The target is a thioredoxin-like fold domain-containing protein from Paenibacillaceae.

Target sequence: MLIEVVTAGPGCSICEKALKAVSQVALEYPQIETQELHVVDQFERLQELGIFSAGAILINRKVEFTSLPSLSKLRERVQDLLNT

Starting nanobody, numbered sequentially along the chain: EVQLVESGGGVVQPGGSLRLSCAASGSGYSVFFMAWYRQAPGKQRELVALITSDGAAYSADSVKGRFTISRVNAKDTVYLQMNSLRPEDTALYYCYMNADVRGGVAEYWGQGTLVTVSS

This is the structural model for those sequences.
Amino acid sequence: MLIEVVTAGPGCSICEKALKAVSQVALEYPQIETQELHVVDQFERLQELGIFSAGAILINRKVEFTSLPSLSKLRERVQDLLNT
Amino acid sequence: EVQLVESGGGVVQPGGSLRLSCAASGSGYSVFFMAWYRQAPGKQRELVALITSDGAAYSADSVKGRFTISRVNAKDTVYLQMNSLRPEDTALYYCYMNADVRGGVAEYWGQGTLVTVSS
């Protein structure tokens, strides 16, 4: 499972919170890989998504959260996707 | 409340230049990034250029080398310098801002400014 966070460079507090939440869930499941989608470095991929926000969370290359979820909501969604 | 005001659109001949401006008004926000989108008739809105609050910038391949995004941090104003304009650049150009508002993410759109490239 791949979890990705849209980032916008240093000082993005929402990005930092999203990365922290994703990292905590990733520690619970060894099959989870994580990466950042920086809005400049990954411009072409984000252009394909259309409209996007800093701190958005993608799971298996699909946008799952456009605003920061609670840790419990993120964990629940990850568990649901792992059980399919 | 935050508002984005675009200006600088107009009618220009092929090979001409325009500079679009977008000024953010209001307070209580911190910019994550600002961008220009465009929408031609019958087409989907496309991301044209993006700049982060720390000044990292990129333009889409379709306009690379012709369009340059820049930002003035003190005013939260972005510019799109459009050179060597072509008929296919004709579109409604929208300013977009993604920002921190009270620890959350907010999105703001301008009303758009029309660019027409025709002889």

All structures and binding outcomes here are computed predictions, not measurements.

The first candidate changes nanobody Leu50 to Phe and Tyr58 to His in CDR2, and Asp100 to Tyr in CDR3. It is far inferior by the score to the starting design, which remains the baseline. Originally, Leu50 lies against target Val39, Phe43 and Phe52, Tyr58 touches target Phe43 and hydrogen-bonds to target Glu44, and Asp100 hydrogen-bonds to target Ser13. The candidate cannot be placed reliably, so its contacts offer no explanation.

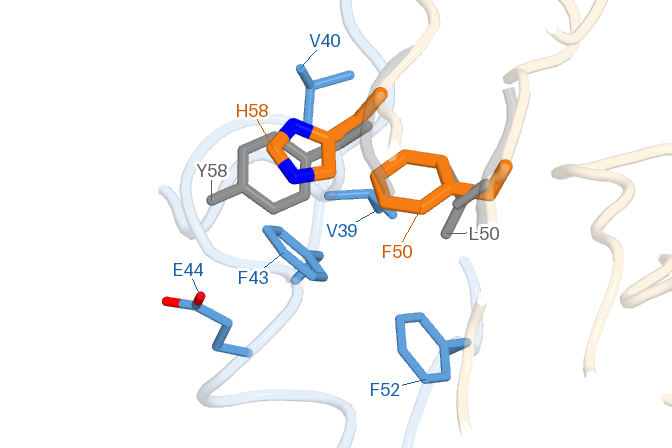
Leu50 to Phe and Tyr58 to His near target Val39, Phe43, Glu44 and Phe52, with old side chains gray, new ones orange and target residues blue. These views use one predicted model apiece and draw its polar contacts as dashes; the text follows the consensus of the predictions, so the two can differ.

Next come Phe32 to Asp in CDR1 and Val105 to Gly in CDR3. By the score, the pair is far inferior. Phe32 covers target Cys12, Ile14 and Ala54, whereas Asp32 keeps Cys12 and hydrogen-bonds to the target Ser13 backbone. Gly105 only grazes target Ile14, which Val105 rests against. The pose shifts, perhaps because two nonpolar contacts with that helix residue go at once.

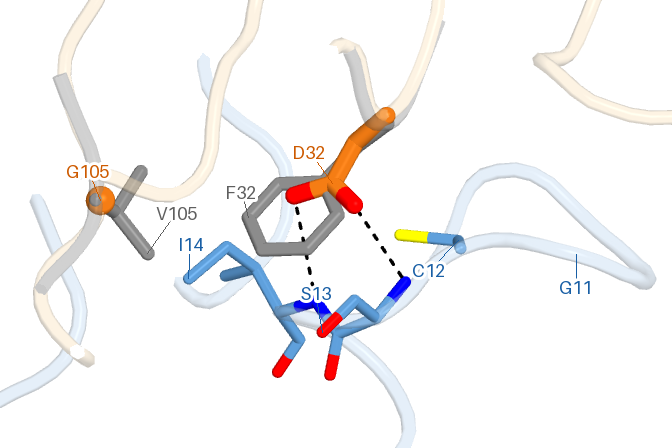
Phe32 to Asp and Val105 to Gly near target Cys12, Ser13 and Ile14, with the old binder laid onto the new pose.

Changing Leu50 to Arg and Thr52 to Tyr, both in CDR2, gives a far inferior score. Arginine brings a charge to leucine's hydrophobic site, and tyrosine adds bulk where threonine just brushes target Ala8, His38, Val39 and Val40. Either could be disruptive, but no dependable pose emerges.

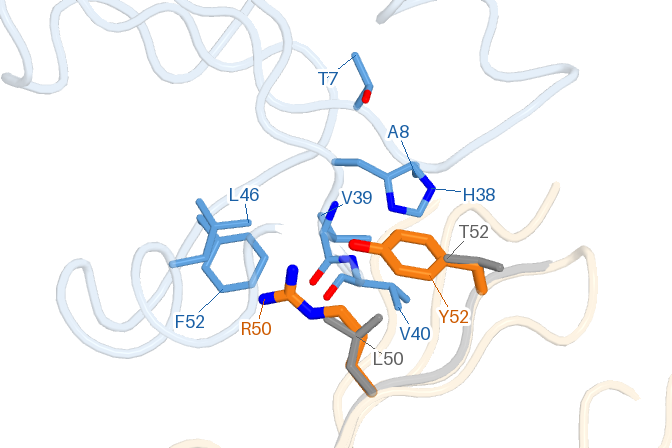
Leu50 to Arg and Thr52 to Tyr near target Ala8, Val39, Val40 and Phe52, with the variant laid onto the earlier pose.

Glu107 to Asn, in CDR3, is about level with the baseline and is not kept. Both side chains hydrogen-bond to target Ser53, which suggests that this contact does not need a negative charge.

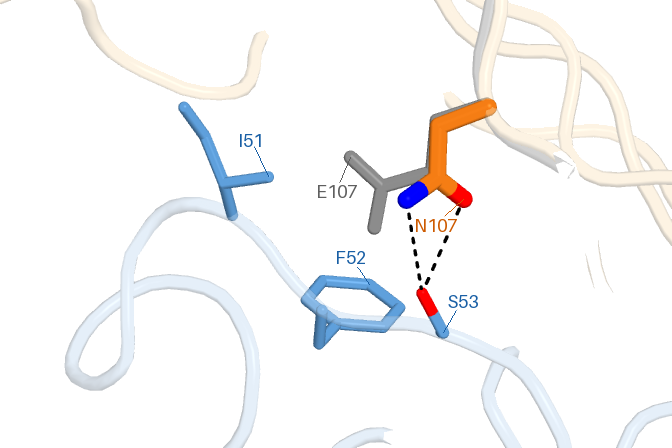
Glu107 to Asn beside target Ser53.

On its own, Phe32 to Asp is far inferior by the score. It replaces the ring covering target Cys12, Ile14 and Ala54 with a small charged group, and the pose becomes uncertain. Lost nonpolar contact is a plausible cause in this background.

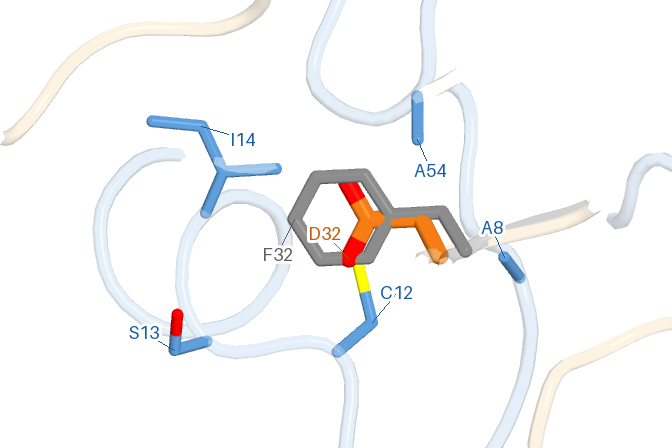
Phe32 to Asp near target Cys12, Ile14 and Ala54.

The next candidate combines Phe32 to Asp with Tyr58 to Asn. It is superior by the score and becomes the baseline. Asp32 touches target Cys12 and Ala54, while nanobody Asp100 now reaches target Ile14 and the Ser13 backbone. Asn58 keeps contact with target Phe43 but trades tyrosine's hydrogen bond to target Glu44 for one to the target Val40 backbone. Asn58 is the only difference from the previous candidate, so it accounts for the turnaround, possibly by anchoring CDR2. Whether Asp32 contributes anything is unresolved.

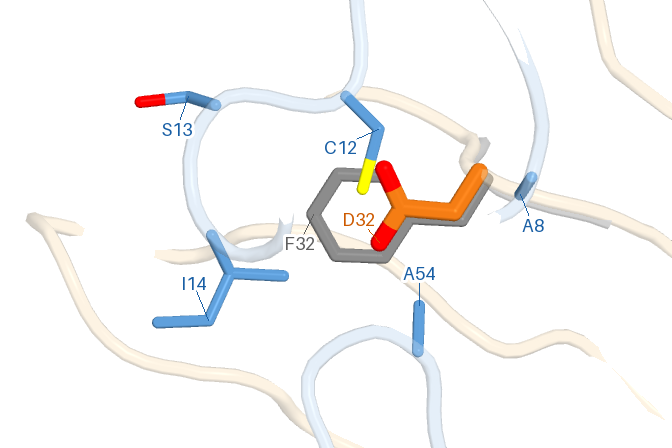
Phe32 to Asp beside target Cys12, Ser13, Ile14 and Ala54.

With Leu50 to Val and Val105 to Phe, the result is far inferior. The shorter Val50 retains target Phe43 but no longer reaches Val39 or Phe52. Phe105 adds target Thr66 and Ser67 to valine's contacts with Ile14 and Ser53, while nanobody Asn98 loses its hydrogen bond to target Ser53. The extra peripheral contact apparently cannot offset these losses.

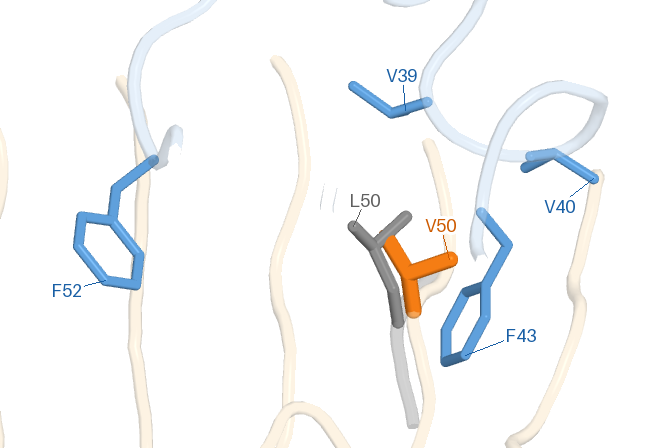
Leu50 to Val near target Val39, Phe43 and Phe52.

Tyr96 to Ile, at the base of CDR3, is inferior by the score. Tyrosine hydrogen-bonds to the target Phe52 backbone, whereas isoleucine has no hydroxyl and makes no stable target contact. The bond from nanobody Glu107 to target Ser53 also disappears, suggesting that Tyr96 helps hold this target loop against the binder.

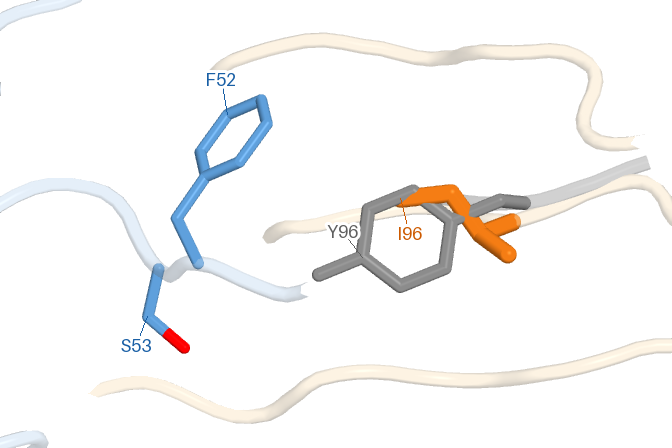
Tyr96 to Ile near target Phe52 and Ser53.

Asp54 to Gly in CDR2, together with Val105 to Ala, also scores as inferior. Gly54 gives up aspartate's faint contact with target Ala8 and Pro10. Ala105 only skims target Ile14 and Ala54, where valine sits against Ile14 and Ser53. Nanobody Asn98 and Asp100 lose hydrogen bonds to target Ser53 and the Ser13 backbone, respectively, but neither substitution can be singled out.

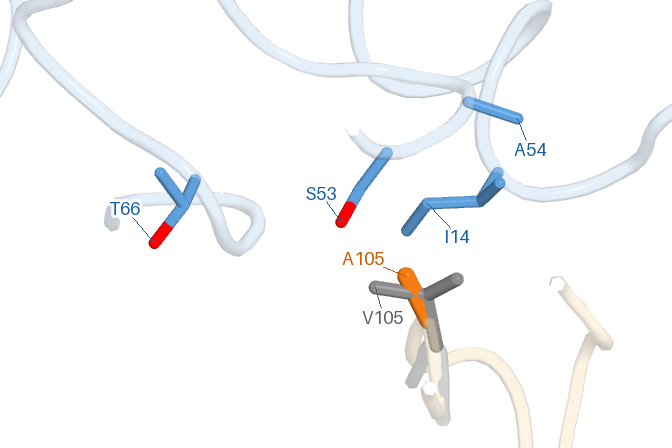
Val105 to Ala near target Ile14, Ser53 and Ala54.

A candidate carrying Tyr96 to Val and Gly104 to Glu, both in CDR3, is far inferior by the score. Valine cannot make tyrosine's bond to the target Phe52 backbone, and position 104 hardly meets target Ile14 with either residue. Nanobody Asn98 bonds to that Phe52 backbone instead, but it and Glu107 both let go of target Ser53, so the polar network seems to suffer again.

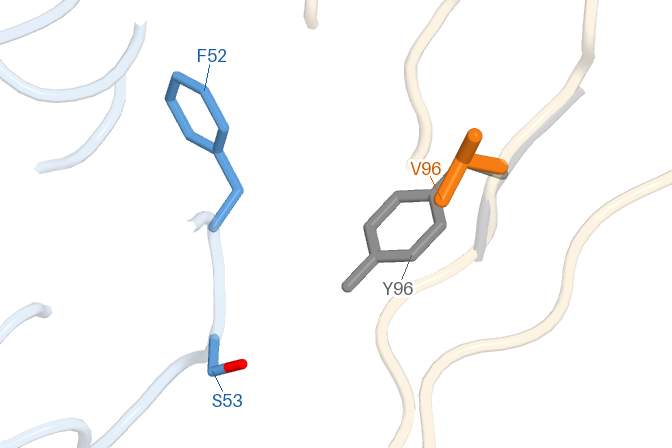
Tyr96 to Val near target Phe52 and Ser53.

Asp100 to Glu leaves the score essentially unchanged, and the baseline stands. The longer side chain keeps the bond to the target Ser13 backbone, adds one to the Ile14 backbone and lies against both residues. These extra contacts bring no evident predicted benefit by themselves.

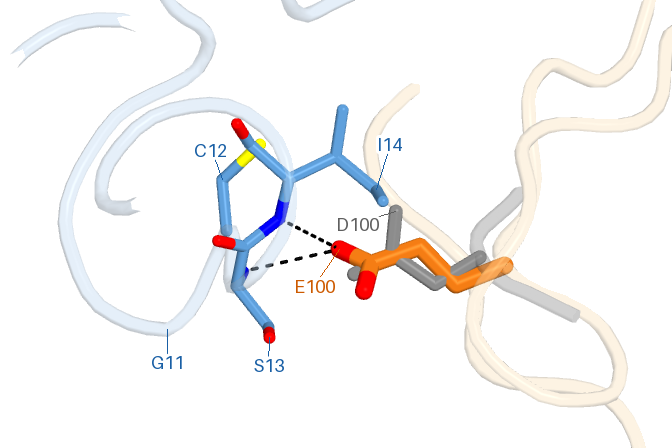
Asp100 to Glu beside target Ser13 and Ile14.

Phe33 to Tyr in CDR1, paired with Gly103 to Ser in CDR3, is inferior. Phe33 nestles against target Val39 and Phe52. Tyr33 keeps Val39, meets target Ile51 and hydrogen-bonds to the target Phe52 backbone, while nanobody Tyr96 loses its own bond there and Leu47 and Leu50 lose contact with that target residue. The added hydroxyl may therefore unsettle the loop. Ser103 loses glycine's marginal contact with target Ile14 and Lys17.

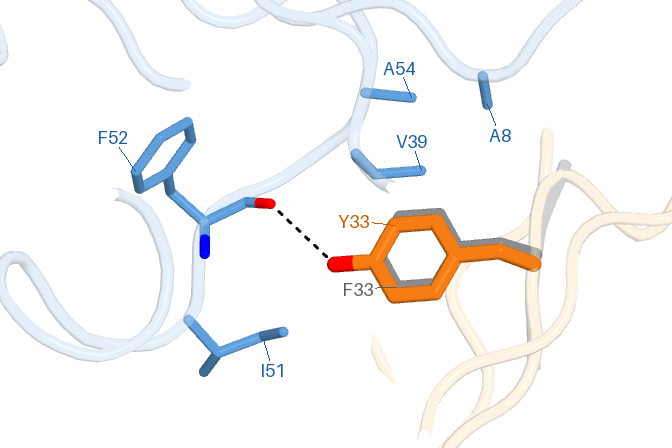
Phe33 to Tyr near target Val39, Ile51 and Phe52.

Three CDR3 substitutions follow: Asp100 to Glu, Gly104 to Leu and Val105 to Gly. The combination is superior by the score, and all three enter the baseline. Glu100 again bonds to the target Ser13 and Ile14 backbones. Leu104 has no lasting target contact, and Gly105 gives up most of valine's contact with target Ile14 and Ser53. Elsewhere, nanobody Phe33 gains target Ala54, and framework Tyr37 settles against target Gly50 and Ile51. Since Glu100 alone is neutral, the gain seems to need one or both other changes, perhaps through a reshaped CDR3.

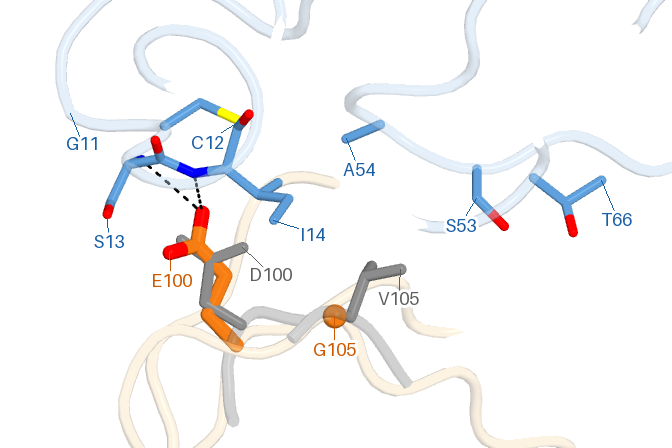
Asp100 to Glu and Val105 to Gly near target Ser13, Ile14 and Ser53.

Glu107 to Gln is superior by the score and is carried forward. The neutral amide rests against target Ser53 in place of glutamate's hydrogen bond. Nanobody Asp32 loses target Ala54, and Glu100 loses its bond to the target Ile14 backbone, so the contacts do not explain the gain. Asparagine makes no difference in the starting design, so glutamine's length or the altered CDR3 may matter alongside charge.

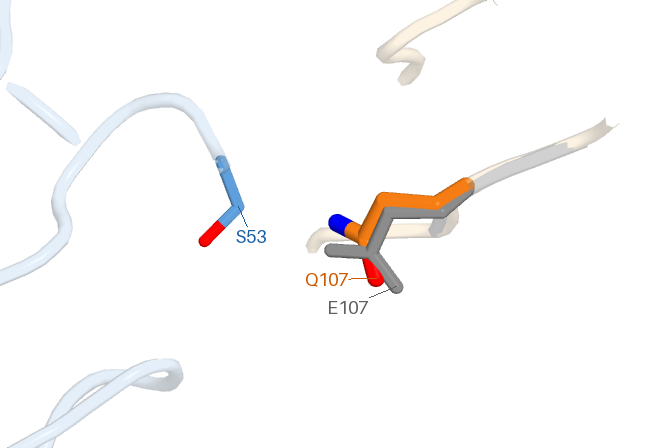
Glu107 to Gln beside target Ser53.

Combining Phe33 to Tyr, Leu50 to Ile and Tyr96 to Phe produces a far inferior candidate. Tyr33 again bonds to the target Phe52 backbone, but gives up phenylalanine's packing with Phe52 and Ala54. Ile50 holds target Val39 and Phe43 without reaching Phe52, and Phe96 lacks the hydroxyl for tyrosine's backbone bond. All three alter the hold on target Phe52, a likely shared cause.

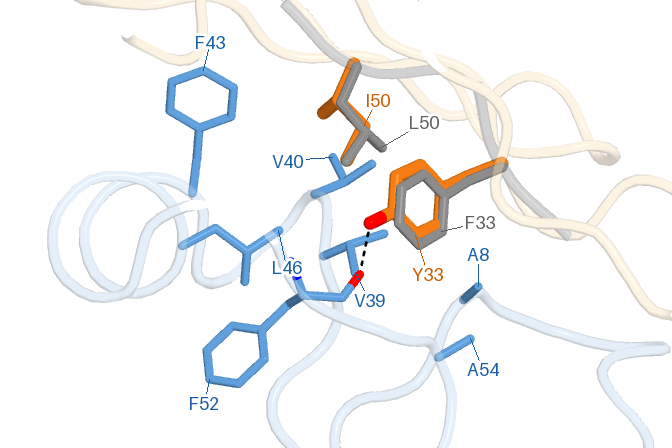
Phe33 to Tyr and Leu50 to Ile near target Val39, Phe43, Phe52 and Ala54.

Phe33 to Leu, Leu50 to Phe and Leu104 to Thr together are far inferior by the score. Leu33 keeps target Phe52 but loses Val39 and Ala54. Phe50 gains target Val40 at the expense of Phe52, and position 104 remains peripheral to target Ile14. Swapping the aromatic and aliphatic side chains preserves hydrophobicity, so shape probably matters here too.

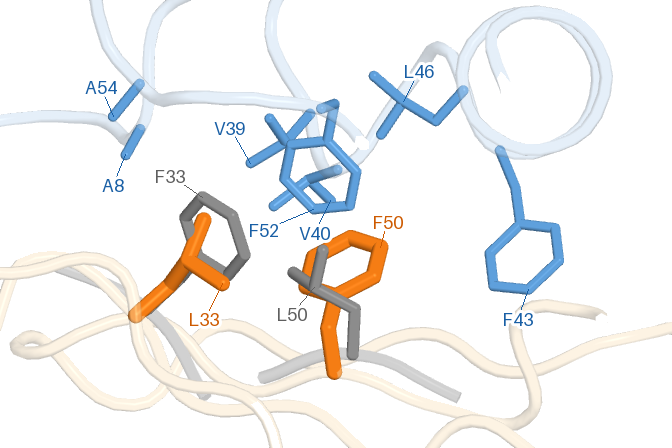
Leu50 to Phe and Phe33 to Leu near target Val39, Val40, Phe43 and Phe52.

Another candidate makes Leu50 to Pro, Tyr96 to Leu and, in CDR3, Asn98 to Ile. Its score is far inferior. Pro50 touches target Val40 and Phe43, losing Val39 and Phe52. Leu96 and Ile98 both lean on target Phe52, but their predecessors' hydrogen bonds to the target Phe52 and Ala54 backbones are gone, as is that from nanobody Tyr37 to target Gly50. Nonpolar contact appears a poor replacement for these bonds.

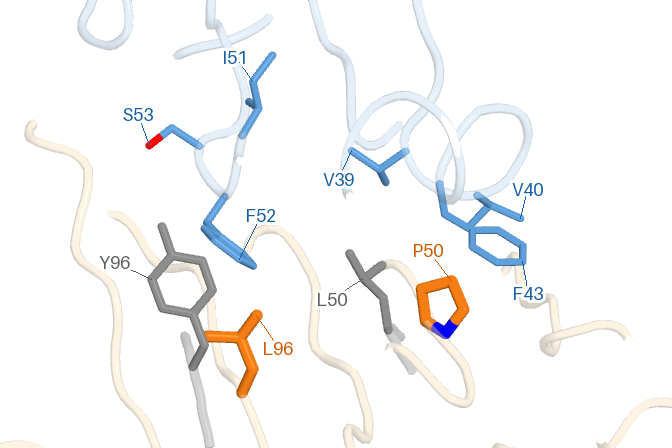
Leu50 to Pro and Tyr96 to Leu near target Val40, Phe43 and Phe52.

The set of Phe33 to Tyr, Glu100 to Gln and Gln107 to Glu is likewise far inferior. Tyr33 bonds to the target Phe52 backbone, while nanobody Leu50 loses target Phe52 and Tyr37 loses target Gly50. Gln100 still bonds to target Ser13, but its backbone bond moves from Ser13 to Ile14. Glu107 regains its bond to target Ser53, undoing an earlier favorable substitution. The disturbed target loop may contribute, though the effects cannot be separated.

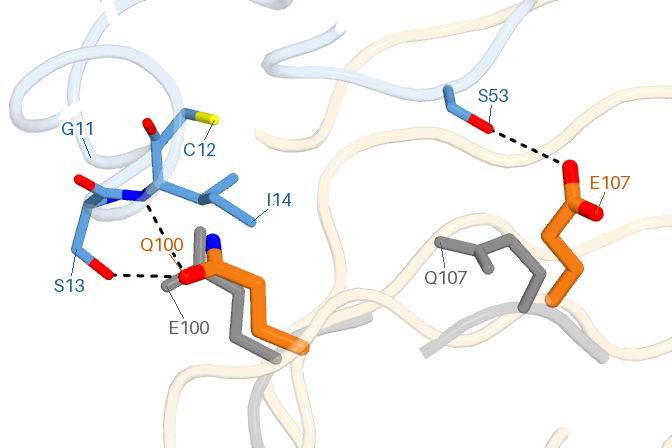
Glu100 to Gln and Gln107 to Glu near target Ser13, Ile14 and Ser53.

Asp32 to Tyr with Asn98 to Ser is inferior by the score. Where aspartate touches only target Cys12, Tyr32 also covers Ile14 and Ala54 and hydrogen-bonds to Ser13 and the Ile14 backbone. However, nanobody Glu100 loses its packing and backbone bond at that helix, so the two side chains may compete for the site. Ser98 keeps the bond to the target Ala54 backbone but not asparagine's contact with target Ser53.

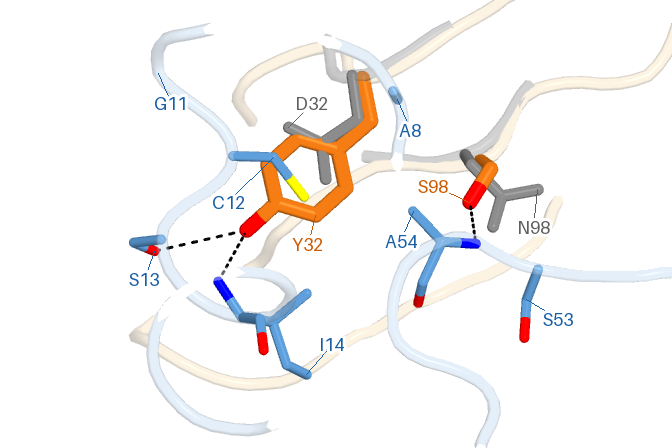
Asp32 to Tyr and Asn98 to Ser near target Cys12, Ser13, Ile14, Ser53 and Ala54.

The best design overall is the baseline carrying Phe32 to Asp, Tyr58 to Asn, Asp100 to Glu, Gly104 to Leu, Val105 to Gly and Glu107 to Gln. It is far superior to the start by the score, and its predicted interface is confident.

Final sequence: EVQLVESGGGVVQPGGSLRLSCAASGSGYSVDFMAWYRQAPGKQRELVALITSDGAANSADSVKGRFTISRVNAKDTVYLQMNSLRPEDTALYYCYMNAEVRGLGAQYWGQGTLVTVSS

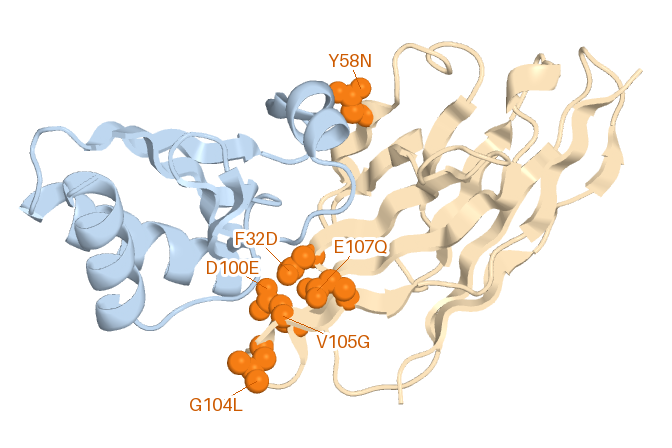
The final complex, with the target pale blue, the binder pale orange and side chains that differ from the start as orange spheres.

The predictions favor a closely fitted hydrophobic center, with nanobody Phe33, Leu47 and Leu50 meeting the patch formed by target Val39, Phe43 and Phe52. Every candidate that replaces Phe33 or Leu50 is inferior, although each also carries other substitutions. Beside this patch, the target loop from Gly50 to Ala54 takes backbone hydrogen bonds from nanobody Tyr37, Tyr96 and Asn98, and nanobody Trp109 covers target Ile51.

At the edges, the predictions favor nanobody Asn58 bonding to the target Val40 backbone and a neutral Gln107 against target Ser53. Nanobody Glu100 at target Ser13 and Ile14 is favored in company with Leu104 and Gly105, and Asp32 succeeds only in designs that also have Asn58. They disfavor nonpolar replacements for Tyr96, changes of size or polarity at binder positions 33 and 50, and added contacts that displace existing ones.